Target, an HTH domain protein from Campylobacter: MDPKDFLASHDIAPTALRVQIVQILSEKKCPVSYDELVEQTGANKTTIYRNIALLEEKNLIITSENNHKSFYELTDGAKAYFVCESCHKMEEISMPALSQKNVKSVLVRGLCEKCGG

Starting nanobody, numbered sequentially along its chain rather than by an antibody scheme: QVQLVESGGGLVQAGGSLRLSCTASGRTLSDYNVAWFRQAPGKEREFLATVNVGTGSTYYMDSVKGRFTISRDKGKNTVYLQMDSLKPEDTAVYYCTAYLTDDDEVYYWGQGTQVTVSS

Computed backbone of the complex, before any changes:
Amino acid sequence: MDPKDFLASHDIAPTALRVQIVQILSEKKCPVSYDELVEQTGANKTTIYRNIALLEEKNLIITSENNHKSFYELTDGAKAYFVCESCHKMEEISMPALSQKNVKSVLVRGLCEKCGG
Amino acid sequence: QVQLVESGGGLVQAGGSLRLSCTASGRTLSDYNVAWFRQAPGKEREFLATVNVGTGSTYYMDSVKGRFTISRDKGKNTVYLQMDSLKPEDTAVYYCTAYLTDDDEVYYWGQGTQVTVSS
Repeated sequence: MDPKDFLASHDIAPTALRVQIVQILSEKKCPVSYDELVEQTGANKTTIYRNIALLEEKNLIITSENNHKSFYELTDGAKAYFVCESCHKMEEISMPALSQKNVKSVLVRGLCEKCGG
Repeated sequence: QVQLVESGGGLVQAGGSLRLSCTASGRTLSDYNVAWFRQAPGKEREFLATVNVGTGSTYYMDSVKGRFTISRDKGKNTVYLQMDSLKPEDTAVYYCTAYLTDDDEVYYWGQGTQVTVSS
């Protein structure tokens, strides 16, 4: 879907920054931090914050936390991630077998091989 | 009011290079982010690279990282996109856009310039 059409279909004006955010989140394999979005767009922190809040309000992104920082991903299907509690690295993993339906995301915490093994 | 004019597009062989320019009139770009997008026929508009004109900070999407370089010349109120190692897949209309770093609802688009990469 065209990011401009996607935003407009949810009653969000498709500013260049909003299109940039959607494309960055779409290309990344793991959730993207607030600081990464600031760096990758060049927009001011408060401008990023306001646009993230808008996207959250419209349920277009999923927010997660890792090491006291917020991370964002597009709402586009259930995904599972492993997070190392020591180095805080996140990796997409295979969705575990779950009896629950309509799962939006799964977060598995532990120690990666480098940190625990 | 800001007007953006892209230039530098054209026909080039695969492996070749082009430099696109995005020149602004009306106001300086010092408080703006400038970004390059492209759109091939029948495809979605794709964000490529951005520069904060004030700080010089840049970012590139993976599809162009290492091949494209965005730069600014504040004195000429111009942002450039240097495109190297061009591939037929890079064929598209290339657009620049500018928006205020502290208010992205103040923004402008250029008219686009065609880039065609032949095999």

The site spans the target's helical stretch from Ala16 to Glu27, a turn around Thr41, Gly42 and Asn44, and a further helix bearing Thr47, Arg50 and Asn51. The nanobody meets it with all three CDRs and part of its framework. All structures and binding effects described here are inferred by computation, not observed. Each mutant is compared with the working design, the best so far, which begins as the starting nanobody.

N33K+Y99N is predicted to be severely damaging. Binder Asn33, in CDR1, rests on target Gly42 and hydrogen-bonds to its backbone. Binder Tyr99, in CDR3, lies against target Ala16, Leu17 and Gln20, with hydrogen bonds to Gln20 and the Thr41 backbone. Asparagine cannot replace that broad ring, and lysine may crowd the turn, but the mutant has no reliable pose and the blame cannot be divided.

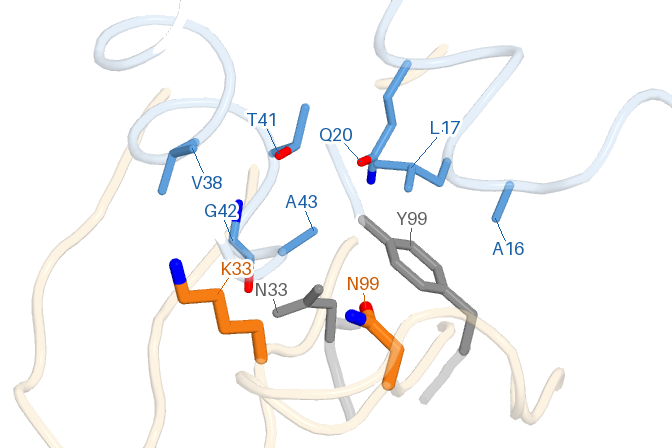
N33K+Y99N near target Ala16, Gln20 and Gly42, with old side chains gray, new ones orange and target residues blue. Dashes in these pictures mark polar contacts in a single prediction; the text follows the consensus of the predictions, so the two can differ.

N33R is predicted to destabilize the complex greatly, and the nanobody cannot be placed with confidence. Since position 33 sits directly against target Gly42, a long, charged side chain probably has nowhere to go.

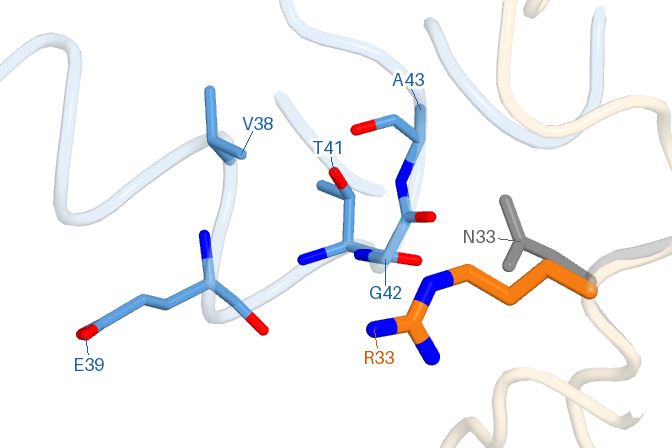
N33R laid onto the earlier design's pose, beside target Thr41, Gly42 and Ala43.

N33S+Y59R is computed to be highly unfavorable, again without a trustworthy pose. Serine may fall short of the hydrogen bond to target Gly42, while arginine replaces a CDR2 tyrosine that leans on target Ile24 and Gln40. Either could be responsible.

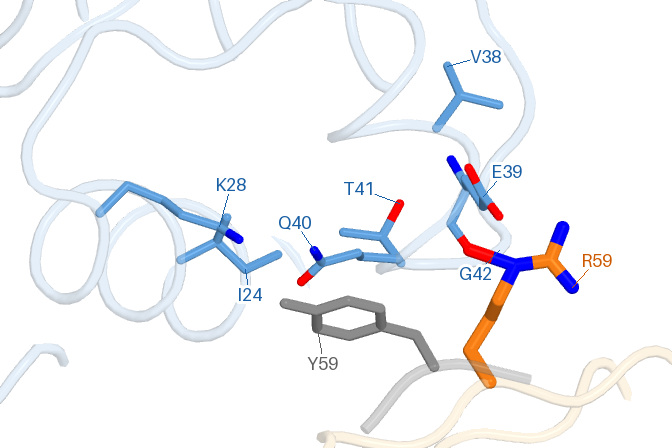
Y59R near target Ile24, Lys28 and Gln40.

A35H is predicted to be strongly deleterious. Binder Ala35, in CDR1, only grazes target Gln20. No dependable pose emerges for the mutant, but a reasonable inference is that the gap is too small for a histidine ring.

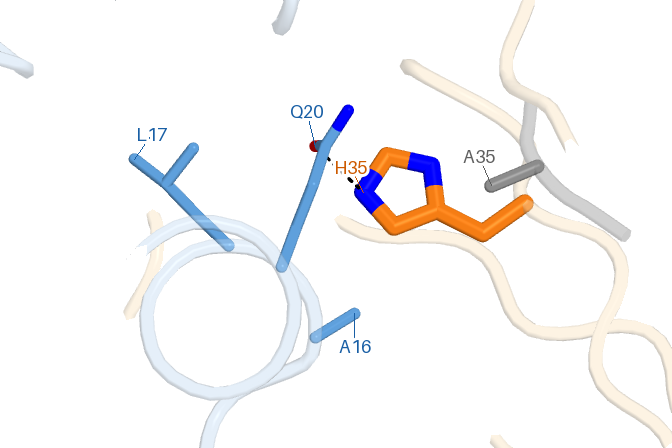
A35H beside target Ala16, Leu17 and Gln20.

Y107E is predicted to be advantageous. The CDR3 tyrosine simply rests on target Thr15, whereas glutamate keeps that contact and adds a hydrogen bond to the backbone of target Ala16. Backbone NH groups at the start of a helix are good partners for a carboxylate, which may explain the gain. Binder Asn33 also acquires a hydrogen bond to the target's Thr41 backbone. Y107E enters the working design.

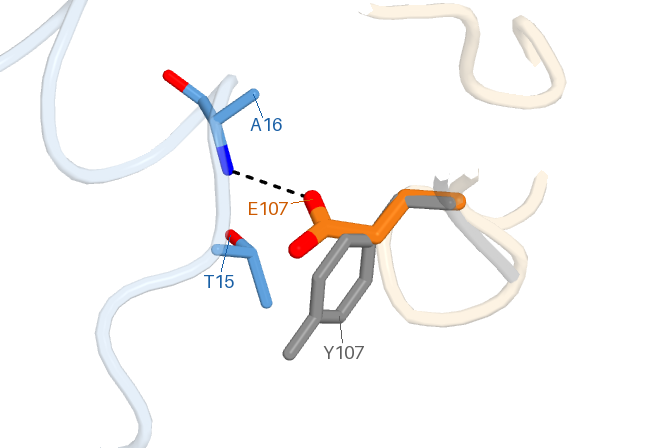
Y107E beside target Thr15 and Ala16.

T50Y is computed to be unfavorable. Binder Thr50, in CDR2, sits against target Thr41; tyrosine spreads across Gln40 to Gly42 and hydrogen-bonds to the Glu39 and Gly42 backbones. Its neighbors seem to pay for this, as binder Asn33 and Asn52 lose hydrogen bonds to the turn and Tyr59 leaves target Ile24. A side chain can gain contacts while the interface as a whole suffers.

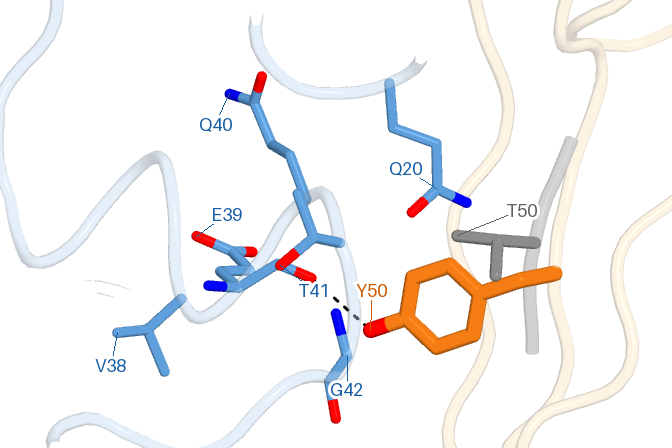
T50Y against target Glu39, Gln40, Thr41 and Gly42.

Y59G is predicted to stabilize the complex. The ring's packing on target Ile24 and Gln40 disappears, but the backbone of binder Tyr60 now hydrogen-bonds to Gln40. Binder Asp62 also parts from target Glu27, losing a backbone hydrogen bond along with a close approach of like charges. Removing the ring may let this segment settle more comfortably, even though binder Tyr99 loses its bond to target Thr41. The working design now includes Y59G.

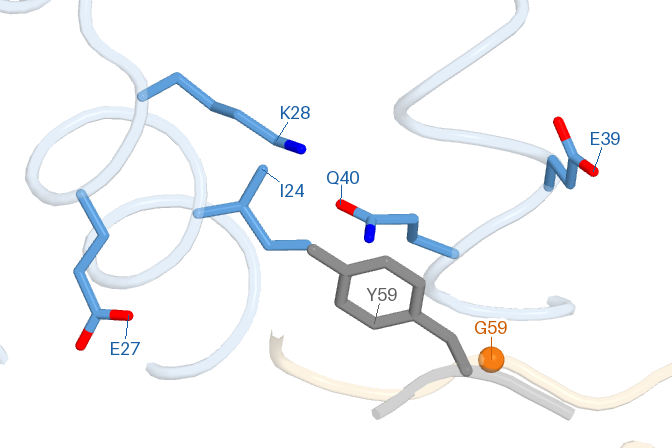
Y59G near target Ile24, Glu27 and Gln40.

T50S+N52R is predicted to be deleterious. In CDR2, serine trades packing on target Thr41 for hydrogen bonds to the Gln40 and Thr41 backbones. Arginine lies on target Gly42 and Asn44 but lacks asparagine's bond to the Gly42 backbone. The main chain of binder Thr101 and Asp102 also loses bonds to target Asn44 and Thr47, respectively. Disturbing CDR3 may be the cost, though neither change is tested alone.

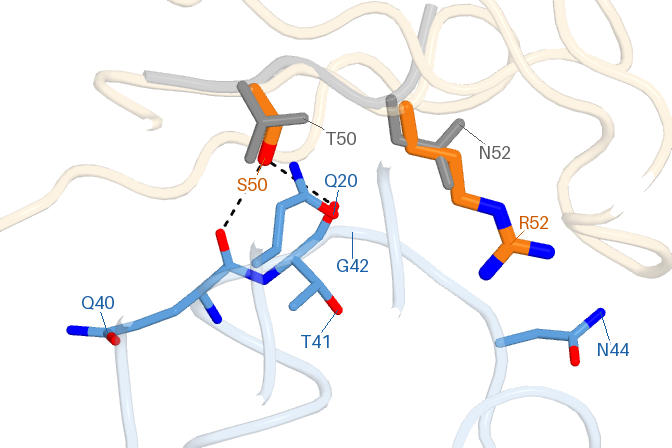
T50S+N52R near target Gln40, Thr41, Gly42 and Asn44.

G59L is predicted to destabilize the complex severely. Binder Gly59 scarcely reaches target Gln40, and with leucine there the pose becomes uncertain. Size alone is an incomplete explanation, since the larger tyrosine was accommodated. Leucine's branched shape may fit poorly, but no contacts are available to confirm it.

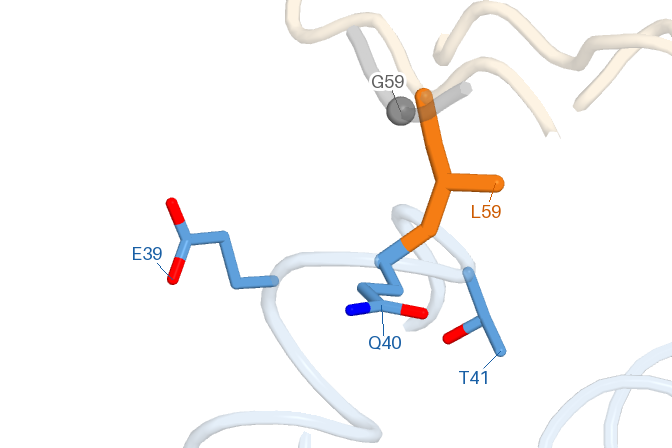
G59L near target Glu39, Gln40 and Thr41.

D104E is predicted to be damaging. In CDR3, both acids form salt bridges with target Arg18 and Arg50, hydrogen-bond to Asn51 and touch Leu17. The longer glutamate gives up target Thr15 and leans on Thr47, while binder Tyr99 loses its packing on target Gln20. With the charge unchanged, a shift in how the loop sits is a plausible cause.

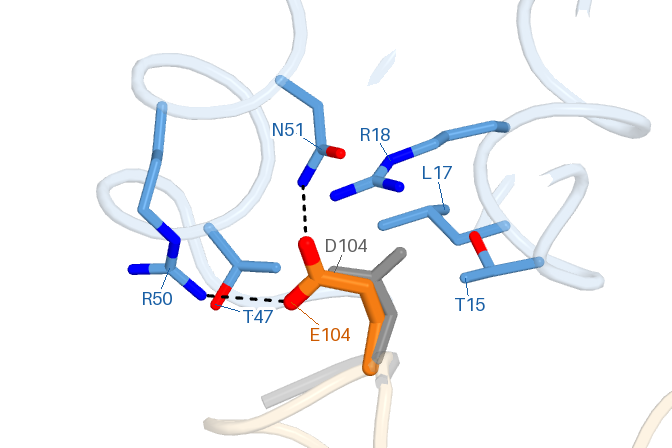
D104E among target Thr15, Arg18, Arg50 and Asn51.

E105D is computed to be unfavorable. Binder Glu105, also in CDR3, lies along target Arg18 and forms a salt bridge with it, whereas aspartate makes no lasting contact with the target. It carries the same charge but, one methylene shorter, apparently cannot deliver it far enough.

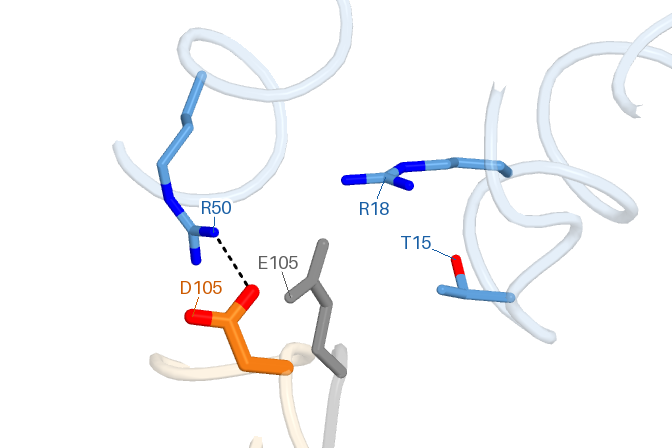
E105D near target Thr15, Arg18 and Arg50.

N33A+A35P is predicted to be beneficial. Alanine still rests on target Gly42 but gives up asparagine's hydrogen bonds to the turn, while binder Thr50 and Tyr99 pick up bonds to the Thr41 backbone. Proline packs against target Gln20, plausibly filling a gap that alanine left open and histidine overfilled. The gain comes despite binder Asp104 losing its salt bridge to target Arg18. The credit belongs to the pair, and both changes join the working design.

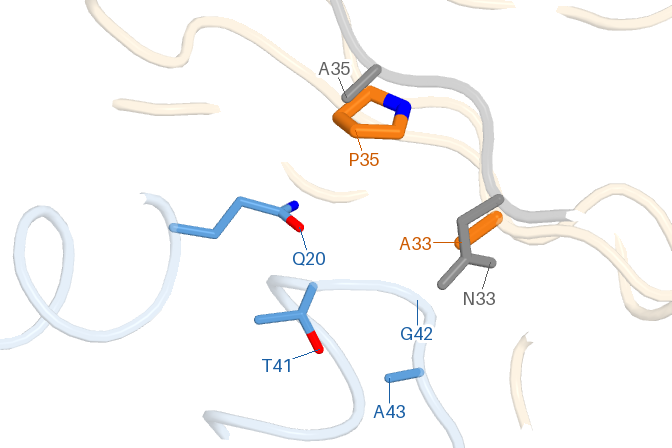
N33A+A35P beside target Gln20, Thr41 and Gly42.

D103H+D104Y is predicted to be neutral. Binder position 103, in CDR3, only skims the target with either residue. Tyr104 gives up aspartate's salt bridge to target Arg50 and hydrogen bond to Asn51, but hydrogen-bonds to Arg18 and packs broadly over Thr15, Leu17, Arg18, Thr47 and Asn51. Packing may compensate for the lost charge pairing. The pair is not carried forward.

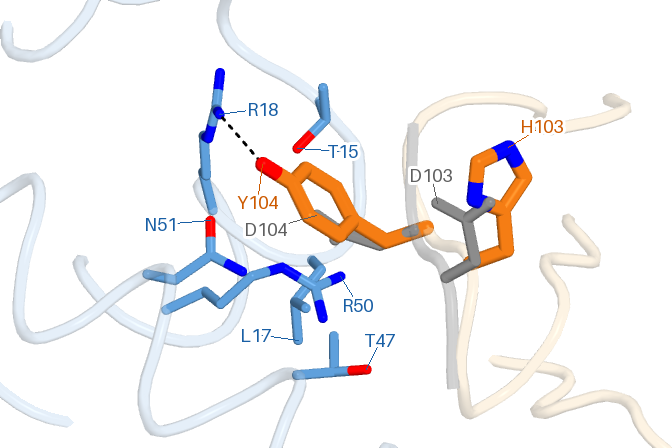
D103H+D104Y near target Leu17, Arg18, Thr47, Arg50 and Asn51.

D103N is predicted to be tolerated, with no clear gain. Aspartate and asparagine alike just brush target Thr47 and Arg50, so this charge appears to contribute little despite the nearby arginine. The working design keeps Asp103.

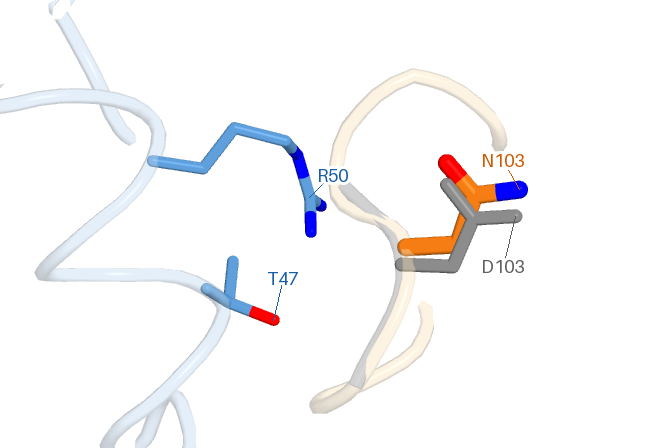
D103N beside target Thr47 and Arg50.

S57M+G59L is computed to be strongly unfavorable. These CDR2 positions go from hardly touching the target to packing against it, methionine on Glu39 and leucine on Gln40. Meanwhile binder Ala33 and Asn52 lose their packing on target Gly42, and binder Thr50 its hydrogen bond to Thr41. The added bulk may prop the nanobody away from the turn. This agrees with G59L alone, though methionine's share is unknown.

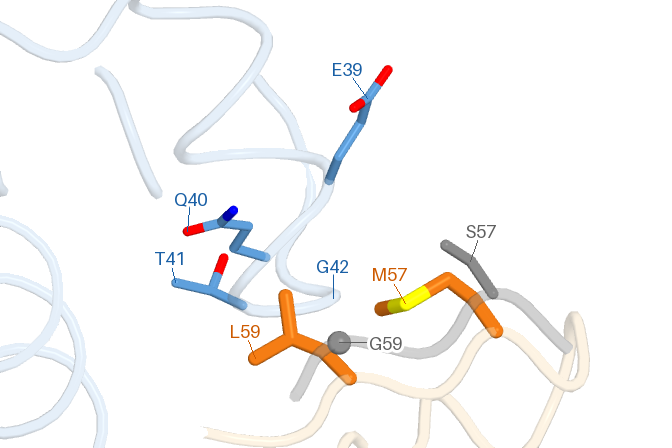
S57M+G59L near target Glu39, Gln40, Thr41 and Gly42.

V106E is predicted to be neutral. Neither valine nor glutamate at this CDR3 position keeps a steady contact with the target, so the added charge has no evident partner. Binder Tyr99 loses its packing on target Gln20 without a clear overall effect, and the change is not kept.

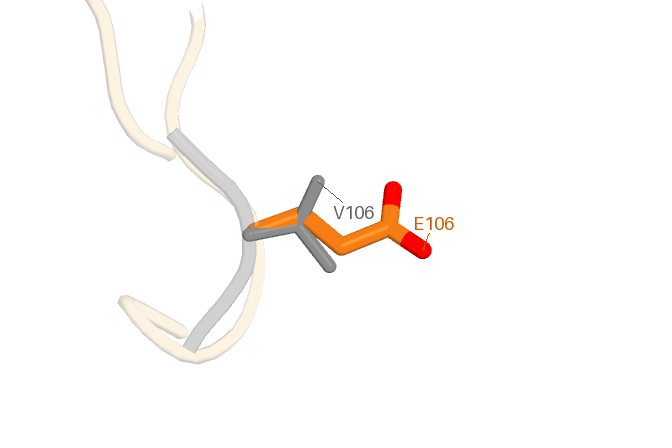
V106E, with no target residue close enough to be drawn.

The best design overall carries N33A+A35P+Y59G+Y107E. It has a confidently modelled interface and is predicted to be far more favorable than the starting nanobody.

Final sequence: QVQLVESGGGLVQAGGSLRLSCTASGRTLSDYAVPWFRQAPGKEREFLATVNVGTGSTGYMDSVKGRFTISRDKGKNTVYLQMDSLKPEDTAVYYCTAYLTDDDEVEYWGQGTQVTVSS

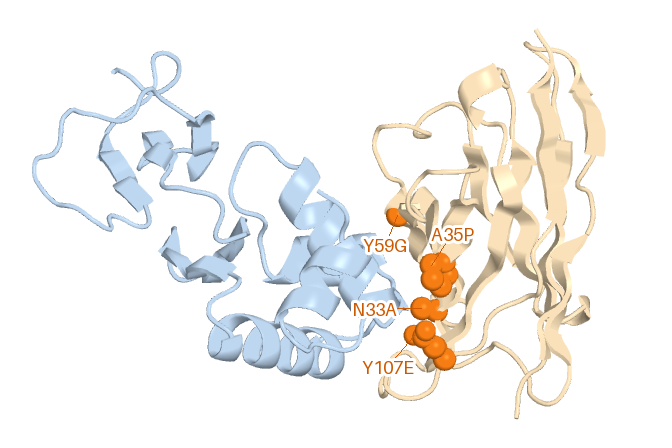
The whole final complex, with the target pale blue, the binder pale orange and side chains that differ from the start shown as orange spheres.

For this target, the predictions favor a close fit around the Gln40 to Gly42 turn and Gln20: compact alanine and proline together at binder positions 33 and 35, glycine at 59, and Thr50 and Asn52 bonding to the target backbone. In the model, binder Tyr99 covers target Ala16, Leu17 and Gln20, framework Phe37, Phe47 and Met61 pack along the same helix, and the main chain of binder Thr101 and Asp102 holds target Asn44 and Thr47.

In CDR3, the predictions favor acids of the right length: Asp104 for target Arg50 and Asn51, Glu105 for Arg18, and Glu107 for the Ala16 backbone. Tyrosine at 104 appears tolerated alongside His103, and positions 103 and 106 seem permissive. They disfavor long basic residues at binder position 33, histidine at 35, tyrosine at 50, leucine at 59, and exchanging aspartate and glutamate at 104 or 105.